User: The target is the Flavobacterium gliding motility-associated protein GldM C-terminal domain-containing protein, possibly just one domain of it.

Target sequence: MKRLLYIFLCLPLLHFSQKKDCIYDFEEKTDSTYIKATNEKLMYEKVFGNSKEFIQFKLINNNGVPTLSFQFIQKSQDFIPVTCFNNKSKIILQLEDGKIVSLISGIDEVCSNLTYIDSEKSNIRLLNGYFLFTKPNYESLKKSRITVMRVHFAGESKDYIISDELQSEILNQTLKPSRYFIENLECIE

Starting 64-residue minibinder: NEEEKETLKKFREFLEKFLKKHGGEKGKEILEFLQKHEKIFARIFGKYLKKGEDFEDFVLEYFQ

The two are predicted to dock like this:
Amino acid sequence: MKRLLYIFLCLPLLHFSQKKDCIYDFEEKTDSTYIKATNEKLMYEKVFGNSKEFIQFKLINNNGVPTLSFQFIQKSQDFIPVTCFNNKSKIILQLEDGKIVSLISGIDEVCSNLTYIDSEKSNIRLLNGYFLFTKPNYESLKKSRITVMRVHFAGESKDYIISDELQSEILNQTLKPSRYFIENLECIE
Amino acid sequence: NEEEKETLKKFREFLEKFLKKHGGEKGKEILEFLQKHEKIFARIFGKYLKKGEDFEDFVLEYFQ
Repeated sequence: MKRLLYIFLCLPLLHFSQKKDCIYDFEEKTDSTYIKATNEKLMYEKVFGNSKEFIQFKLINNNGVPTLSFQFIQKSQDFIPVTCFNNKSKIILQLEDGKIVSLISGIDEVCSNLTYIDSEKSNIRLLNGYFLFTKPNYESLKKSRITVMRVHFAGESKDYIISDELQSEILNQTLKPSRYFIENLECIE
Repeated sequence: NEEEKETLKKFREFLEKFLKKHGGEKGKEILEFLQKHEKIFARIFGKYLKKGEDFEDFVLEYFQ
């Protein structure tokens, strides 16, 4: 009885180690270039007054260099001040295990675009940045949830609490952004 | 193009100087990684060069 139970339990564990299927919305391979990027994942959603803020991530393998695509979206019926990244911009991730992972800008100065949507009587600003993962504590991203993200924009910094359970109004679903790297970082390795 | 070729030449010169200054085990590992991914880091180097900023600061932060 016990020997058959052990054999039966081991079979499911073998299937547990199967490679995860990754979804890429961009992939380019040439003789001298290899780039692939995952789809966007919502990391942060806040509604306050007439305004909404969203942060989305993509993971990019850029010729063997792991890169984070950081998209910052602001929507408001009111004026939205410009926000920029420059080559001194950073993302600082505090992990649940207490370790800090820093990402540094891989771009020159870029500032948020402004678009007006008539049907919604709303302004939208979109800012895209690309950040390289620094080496210290990188492996901890695979094992530990994100708790707080500090973003150093050009001229200002802001802290974003990354939830283990995000009730997204725009997507009408519940997400677990704290686990983003645990679940997805292998897709660009 | 001609600008990219000149940037790559200057990047390789930077790597030679970096190795002389940081020739320990960690410095060699850094050099090997930058050479392995030369296309990416040469482009970043080019942006630092264009702004008159010190690319060594980028390297030390990326690996520290």

What is the site like?

Expert: It combines hydrophobic strand residues, including Val65, Ile104 and Leu132, with polar ones such as Asn63, Asn87, Lys90 and Lys135. All structures and binding effects discussed here are computed, not measured.

User: Binder Glu61, in helix 4, forms a salt bridge with target Lys90 and touches Ile104. Would E61K disrupt binding?

Expert: Yes, predicted binding is severely disrupted. No reliable pose emerges, perhaps because this design cannot tolerate a positive charge facing target Lys90.

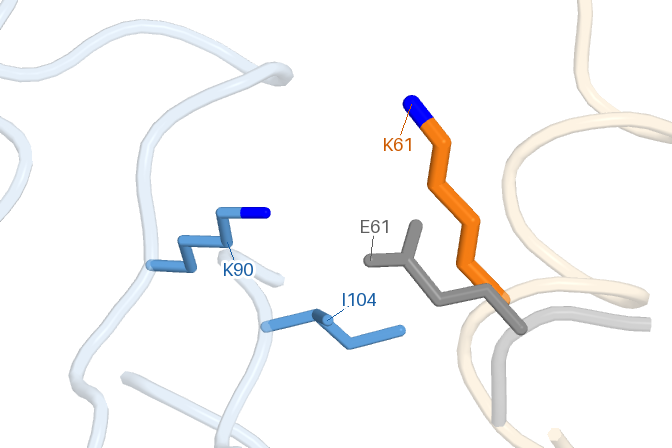
E61K near target Lys90 and Ile104, with the old side chain gray, the new one orange and target residues blue. Each close-up shows one of several predicted models, with close polar atoms joined by dashes; the discussion ignores those that don't recur across predictions.

User: Binder Ile40, in helix 3, rests against target Asn62, Asn63 and Val65. Evaluate I40T together with E61Y, which replaces the partner of target Lys90.

Expert: Predicted affinity decreases sharply, and the binder's placement is uncertain. Lost hydrophobic packing or the missing salt bridge could be responsible; this candidate cannot separate them.

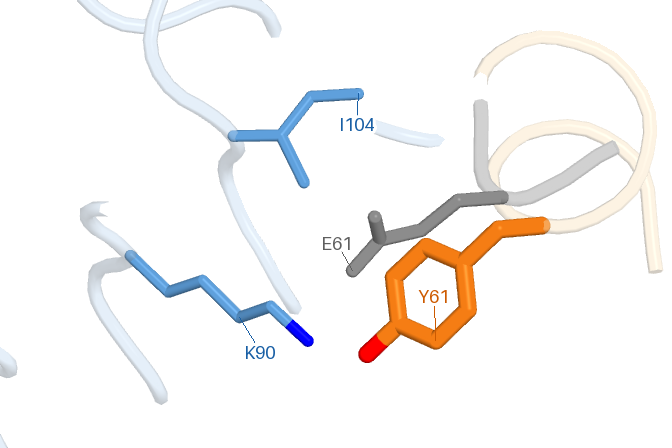
E61Y, overlaid on the earlier design's pose, near target Lys90 and Ile104.

User: Binder Tyr62, in helix 4, contacts target Ile104, Leu132, Thr134 and Lys135, sharing a backbone hydrogen bond with the last. Is Y62L predicted to strengthen or weaken binding?

Expert: It is predicted to weaken it greatly, leaving no dependable pose. Leucine probably cannot cover the surface that the aromatic ring spans.

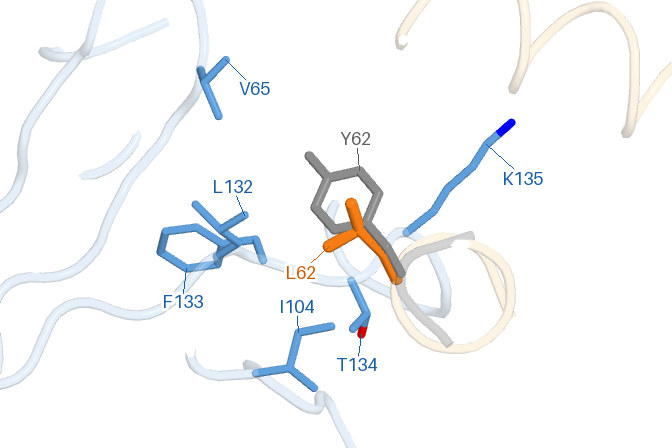
Y62L among target Ile104, Leu132, Thr134 and Lys135.

User: What is your verdict on I40V, at the contact with target Asn62, Asn63 and Val65: help, hindrance or neither?

Expert: A large predicted help, making this the best design so far. Val40 keeps target Asn62 and Val65 but leaves Asn63, while binder Ile44 replaces Phe58 against target Leu132. A smaller, still hydrophobic side chain may let helix 3 sit more comfortably.

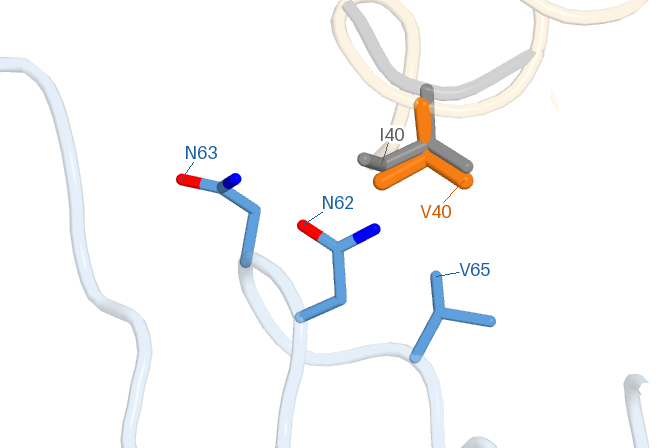
I40V beside target Asn62, Asn63 and Val65.

User: Binder Phe33, in helix 2, leans on target Lys135. What is the expected outcome of adding F33Y?

Expert: Probably improved binding, so it joins I40V in the best design so far. Tyr33 keeps the packing and adds a hydrogen bond to target Lys135, a plausible benefit of its hydroxyl. Binder Tyr62 also regains contact with target Thr134.

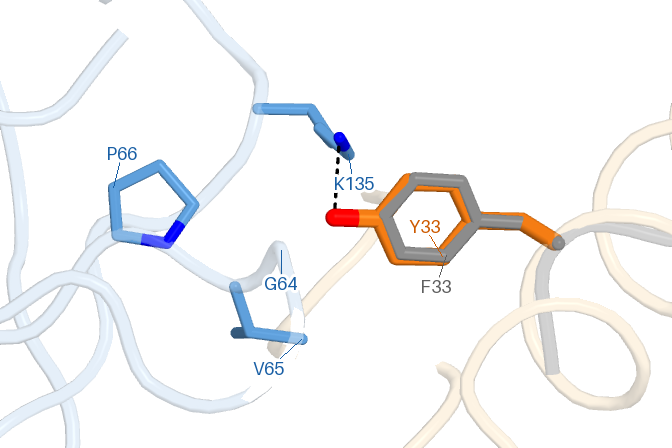
F33Y near target Pro66 and Lys135.

User: Binder Lys47, in helix 3, now only grazes target Gly106, Ile107 and Asp108. Would K47R disrupt binding?

Expert: No, modelled binding looks undisturbed, and Lys47 stays. Arginine hydrogen-bonds to the backbone of target Gly106 and lies against Asp108, but these contacts bring no evident advantage.

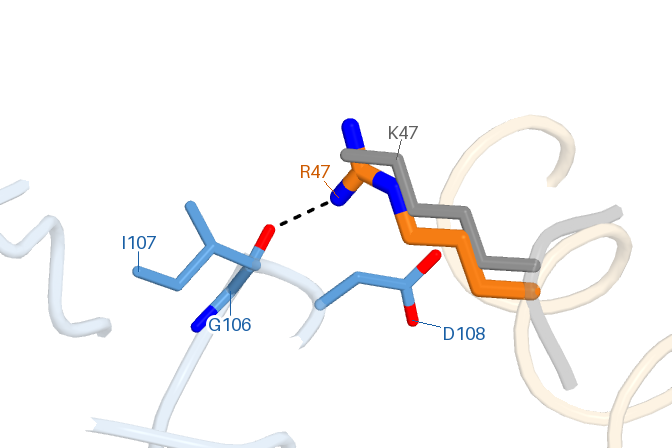
K47R beside target Gly106, Ile107 and Asp108.

User: His37, in a binder loop, hydrogen-bonds to the backbone of target Asn63 and touches Gly64 and Val65. Evaluate the effect of H37T.

Expert: Computed affinity decreases steeply. Thr37 retains only target Val65, and the pose shifts: binder Tyr33 loses target Lys135, and binder Ile44 loses target Leu132. Threonine may be too short to make the anchoring hydrogen bond.

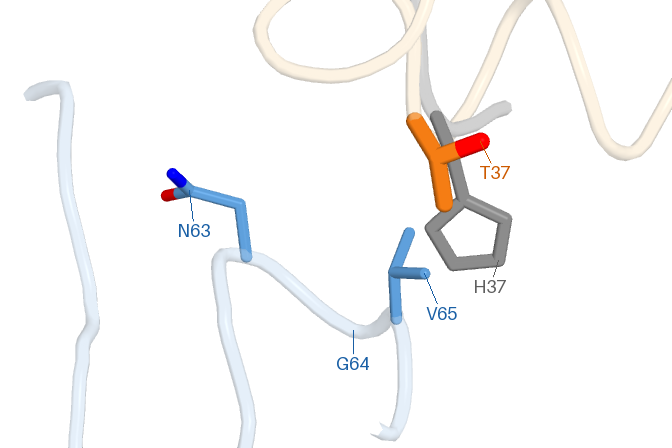
H37T near target Asn63, Gly64 and Val65.

User: Is H37Q, at that same contact with target Asn63 through Val65, predicted to strengthen or weaken binding?

Expert: It is predicted to weaken it greatly. No convincing pose appears, suggesting that hydrogen-bonding ability is insufficient without histidine's geometry.

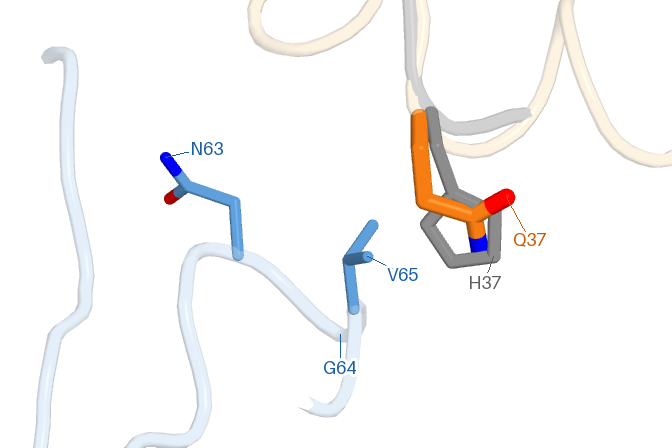
H37Q near target Asn63, Gly64 and Val65.

User: Binder Tyr62 now spans target Ile104 and Leu132 through Lys135. Is Y62W a help, a hindrance or neither?

Expert: A major predicted hindrance, with no trustworthy placement. Tryptophan may be too bulky; taken with leucine, this suggests the site favors tyrosine's particular shape or its hydroxyl.

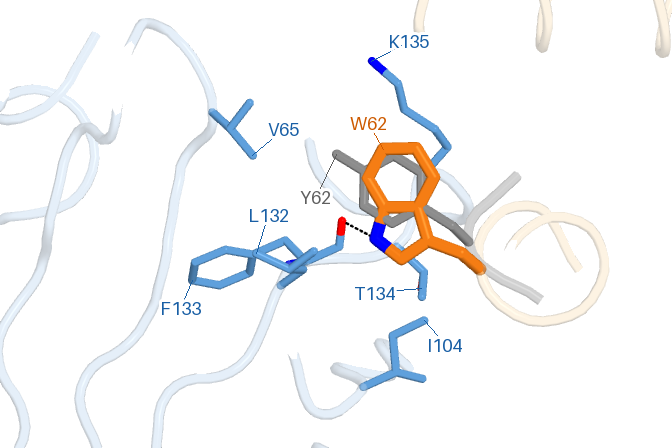
Y62W among target Ile104, Leu132, Phe133, Thr134 and Lys135.

User: Binder Lys39, in helix 3, hydrogen-bonds to target Thr33, while binder Glu61 pairs with target Lys90. What is the expected outcome of K39R with E61K?

Expert: Probably much diminished binding. Arg39 keeps its bond and adds one to the backbone of target Ser32, but Lys61 loses the salt bridge. Binder Phe58 also replaces Ile44 against target Leu132. The charge reversal is the likelier cause, given its earlier result alone.

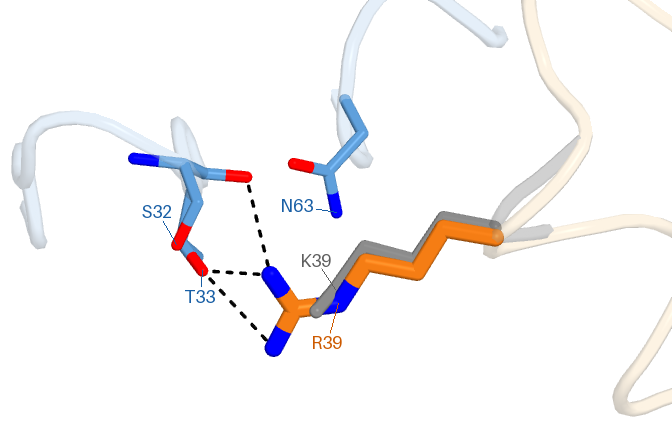
K39R beside target Ser32, Thr33 and Asn63.

User: Would H37F, replacing the histidine bonded to target Asn63, disrupt binding?

Expert: Yes, predicted binding is badly disrupted. Phe37 still touches target Gly64 and Val65 but lacks the hydrogen bond, and binder Phe41 loses target Val65. All three replacements suggest this position needs both a compact ring and a polar group.

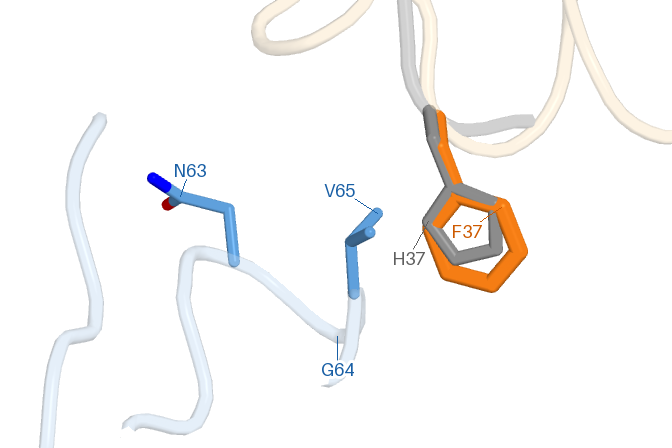
H37F near target Asn63, Gly64 and Val65.

User: Binder Tyr33 both rests on and hydrogen-bonds to target Lys135. Evaluate the effect of Y33E.

Expert: Predicted affinity decreases, so Tyr33 stays. Glutamate forms a salt bridge with that lysine but gives up the packing. Charge pairing apparently cannot replace a ring lying along lysine's hydrocarbon chain.

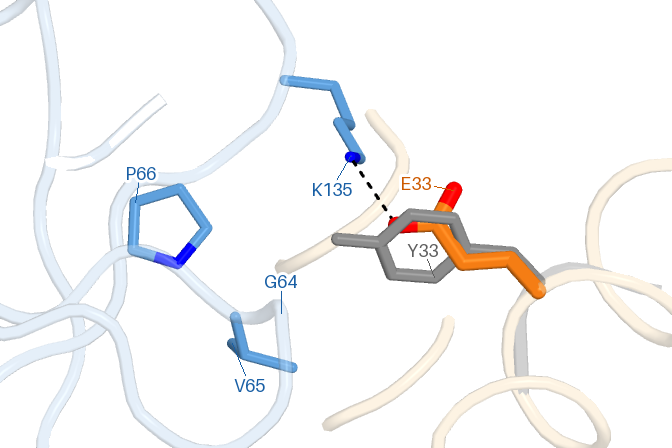
Y33E near target Pro66 and Lys135.

User: Binder Leu31, in helix 2, has no consistent target contact, and Lys47 only skims target Gly106 through Asp108. Is L31V with K47I predicted to strengthen or weaken binding?

Expert: It is predicted to strengthen it, and both substitutions enter the best design so far. Ile47 nestles against target Asn87, Ile107 and Asp108. Binder Ile44 gains target Gly106, and binder Tyr48 hydrogen-bonds to the backbone of target Asn87. Closer packing may explain the gain, although Val31, still without steady contact, could contribute indirectly.

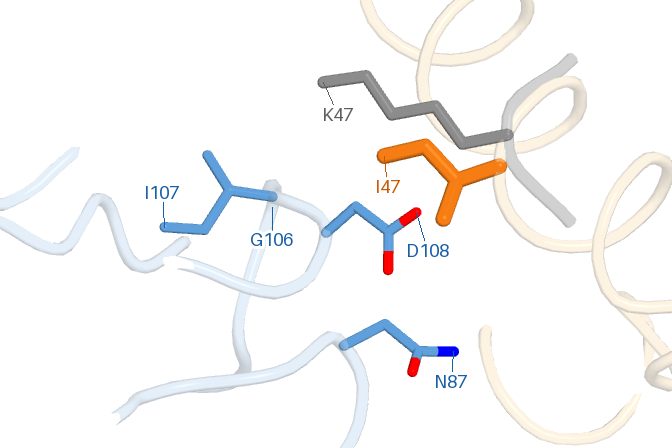
K47I among target Asn87, Gly106, Ile107 and Asp108.

User: Binder Glu61 still pairs with target Lys90 and touches Ile104. What is your verdict on E61K in this design?

Expert: Neither help nor hindrance is predicted, so Glu61 stays. Lys61 loses the salt bridge and merely brushes target Ile104 and Thr134. The added helix 3 contacts may make that bridge less necessary than in earlier candidates.

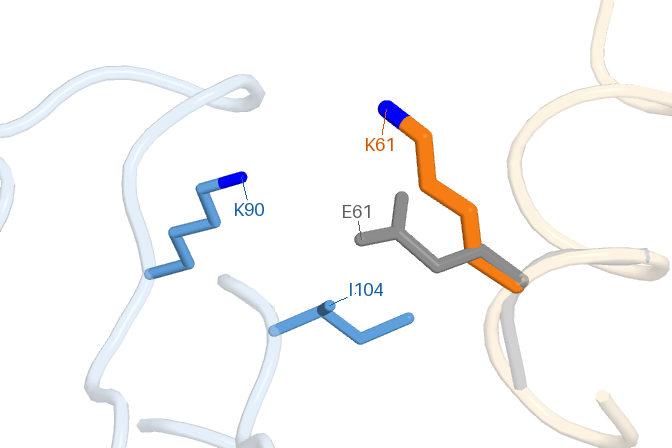
E61K near target Lys90 and Ile104.

User: Binder Glu16, in helix 1, makes no lasting contact, and Arg43, in helix 3, just reaches target Gly106. What is the expected outcome of E16K with R43N?

Expert: Probably unchanged binding, and neither is kept. Neither new residue steadily engages the target, so there is presumably little to gain or lose.

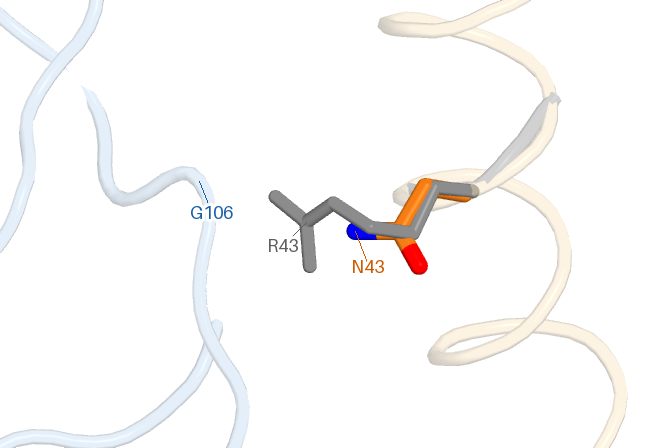
R43N near target Gly106.

User: Would R43S alone, at that glancing contact with target Gly106, disrupt binding?

Expert: No, predicted binding looks undisturbed, and Arg43 stays. Serine makes no persistent contact, again suggesting a peripheral position.

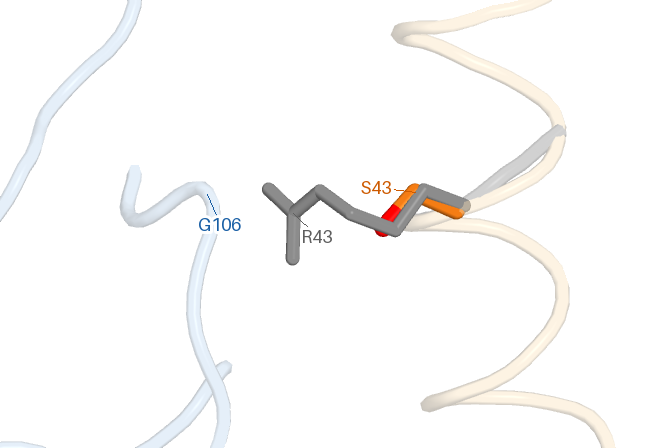
R43S near target Gly106.

User: In binder helix 3, Lys39 hydrogen-bonds to target Ser32 and Thr33, and Ile44 sits against target Gly106 and Leu132. Evaluate K39L with I44V.

Expert: There is no discernible effect on predicted affinity, so neither is adopted. Leu39 loses both hydrogen bonds, and Val44 only grazes target Gly106. Binder Phe41 leaves target Leu132, and binder Glu53 loses its salt bridge to target Lys88. Binder Phe58 picks up target Leu132, possibly compensating, but the contacts do not fully explain this tolerance.

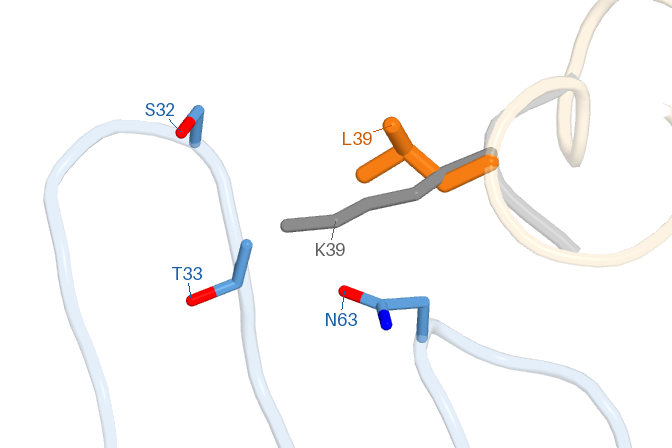
K39L beside target Ser32, Thr33 and Asn63.

User: Which candidate is best overall?

Expert: The one carrying L31V, F33Y, I40V and K47I. Its predicted binding is far better than the starting design's, with a confidently modelled interface.

Its sequence: NEEEKETLKKFREFLEKFLKKHGGEKGKEIVEYLQKHEKVFARIFGIYLKKGEDFEDFVLEYFQ

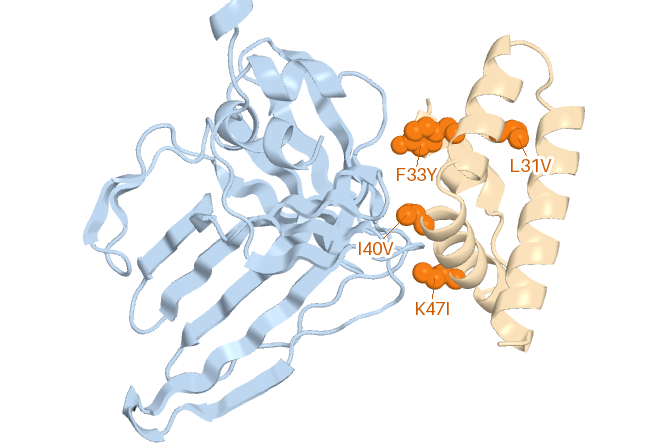
The whole final complex, with the target pale blue, the binder pale orange and side chains that differ from the start as orange spheres.

User: What does this target want from a binder?

Expert: The predictions favor two closely fitted binder anchors: His37, bonded to the backbone of target Asn63, and Tyr62, covering the patch around target Ile104 and Leu132. They also favor a hydroxyl-bearing ring at binder position 33 against target Lys135, and a small hydrophobic valine at 40 against target Val65. Isoleucine at 47, assessed only alongside Val31, appears to suit the target loops around Asn87 and Ile107.

Binder position 43 looks permissive, as do 39 and 44 when changed together. The predictions argue against replacing either anchor or trading the ring at 33 for a negative charge. Glutamate remains the safer choice at 61, opposite target Lys90, since lysine there is tolerated only in the design that also carries L31V and K47I.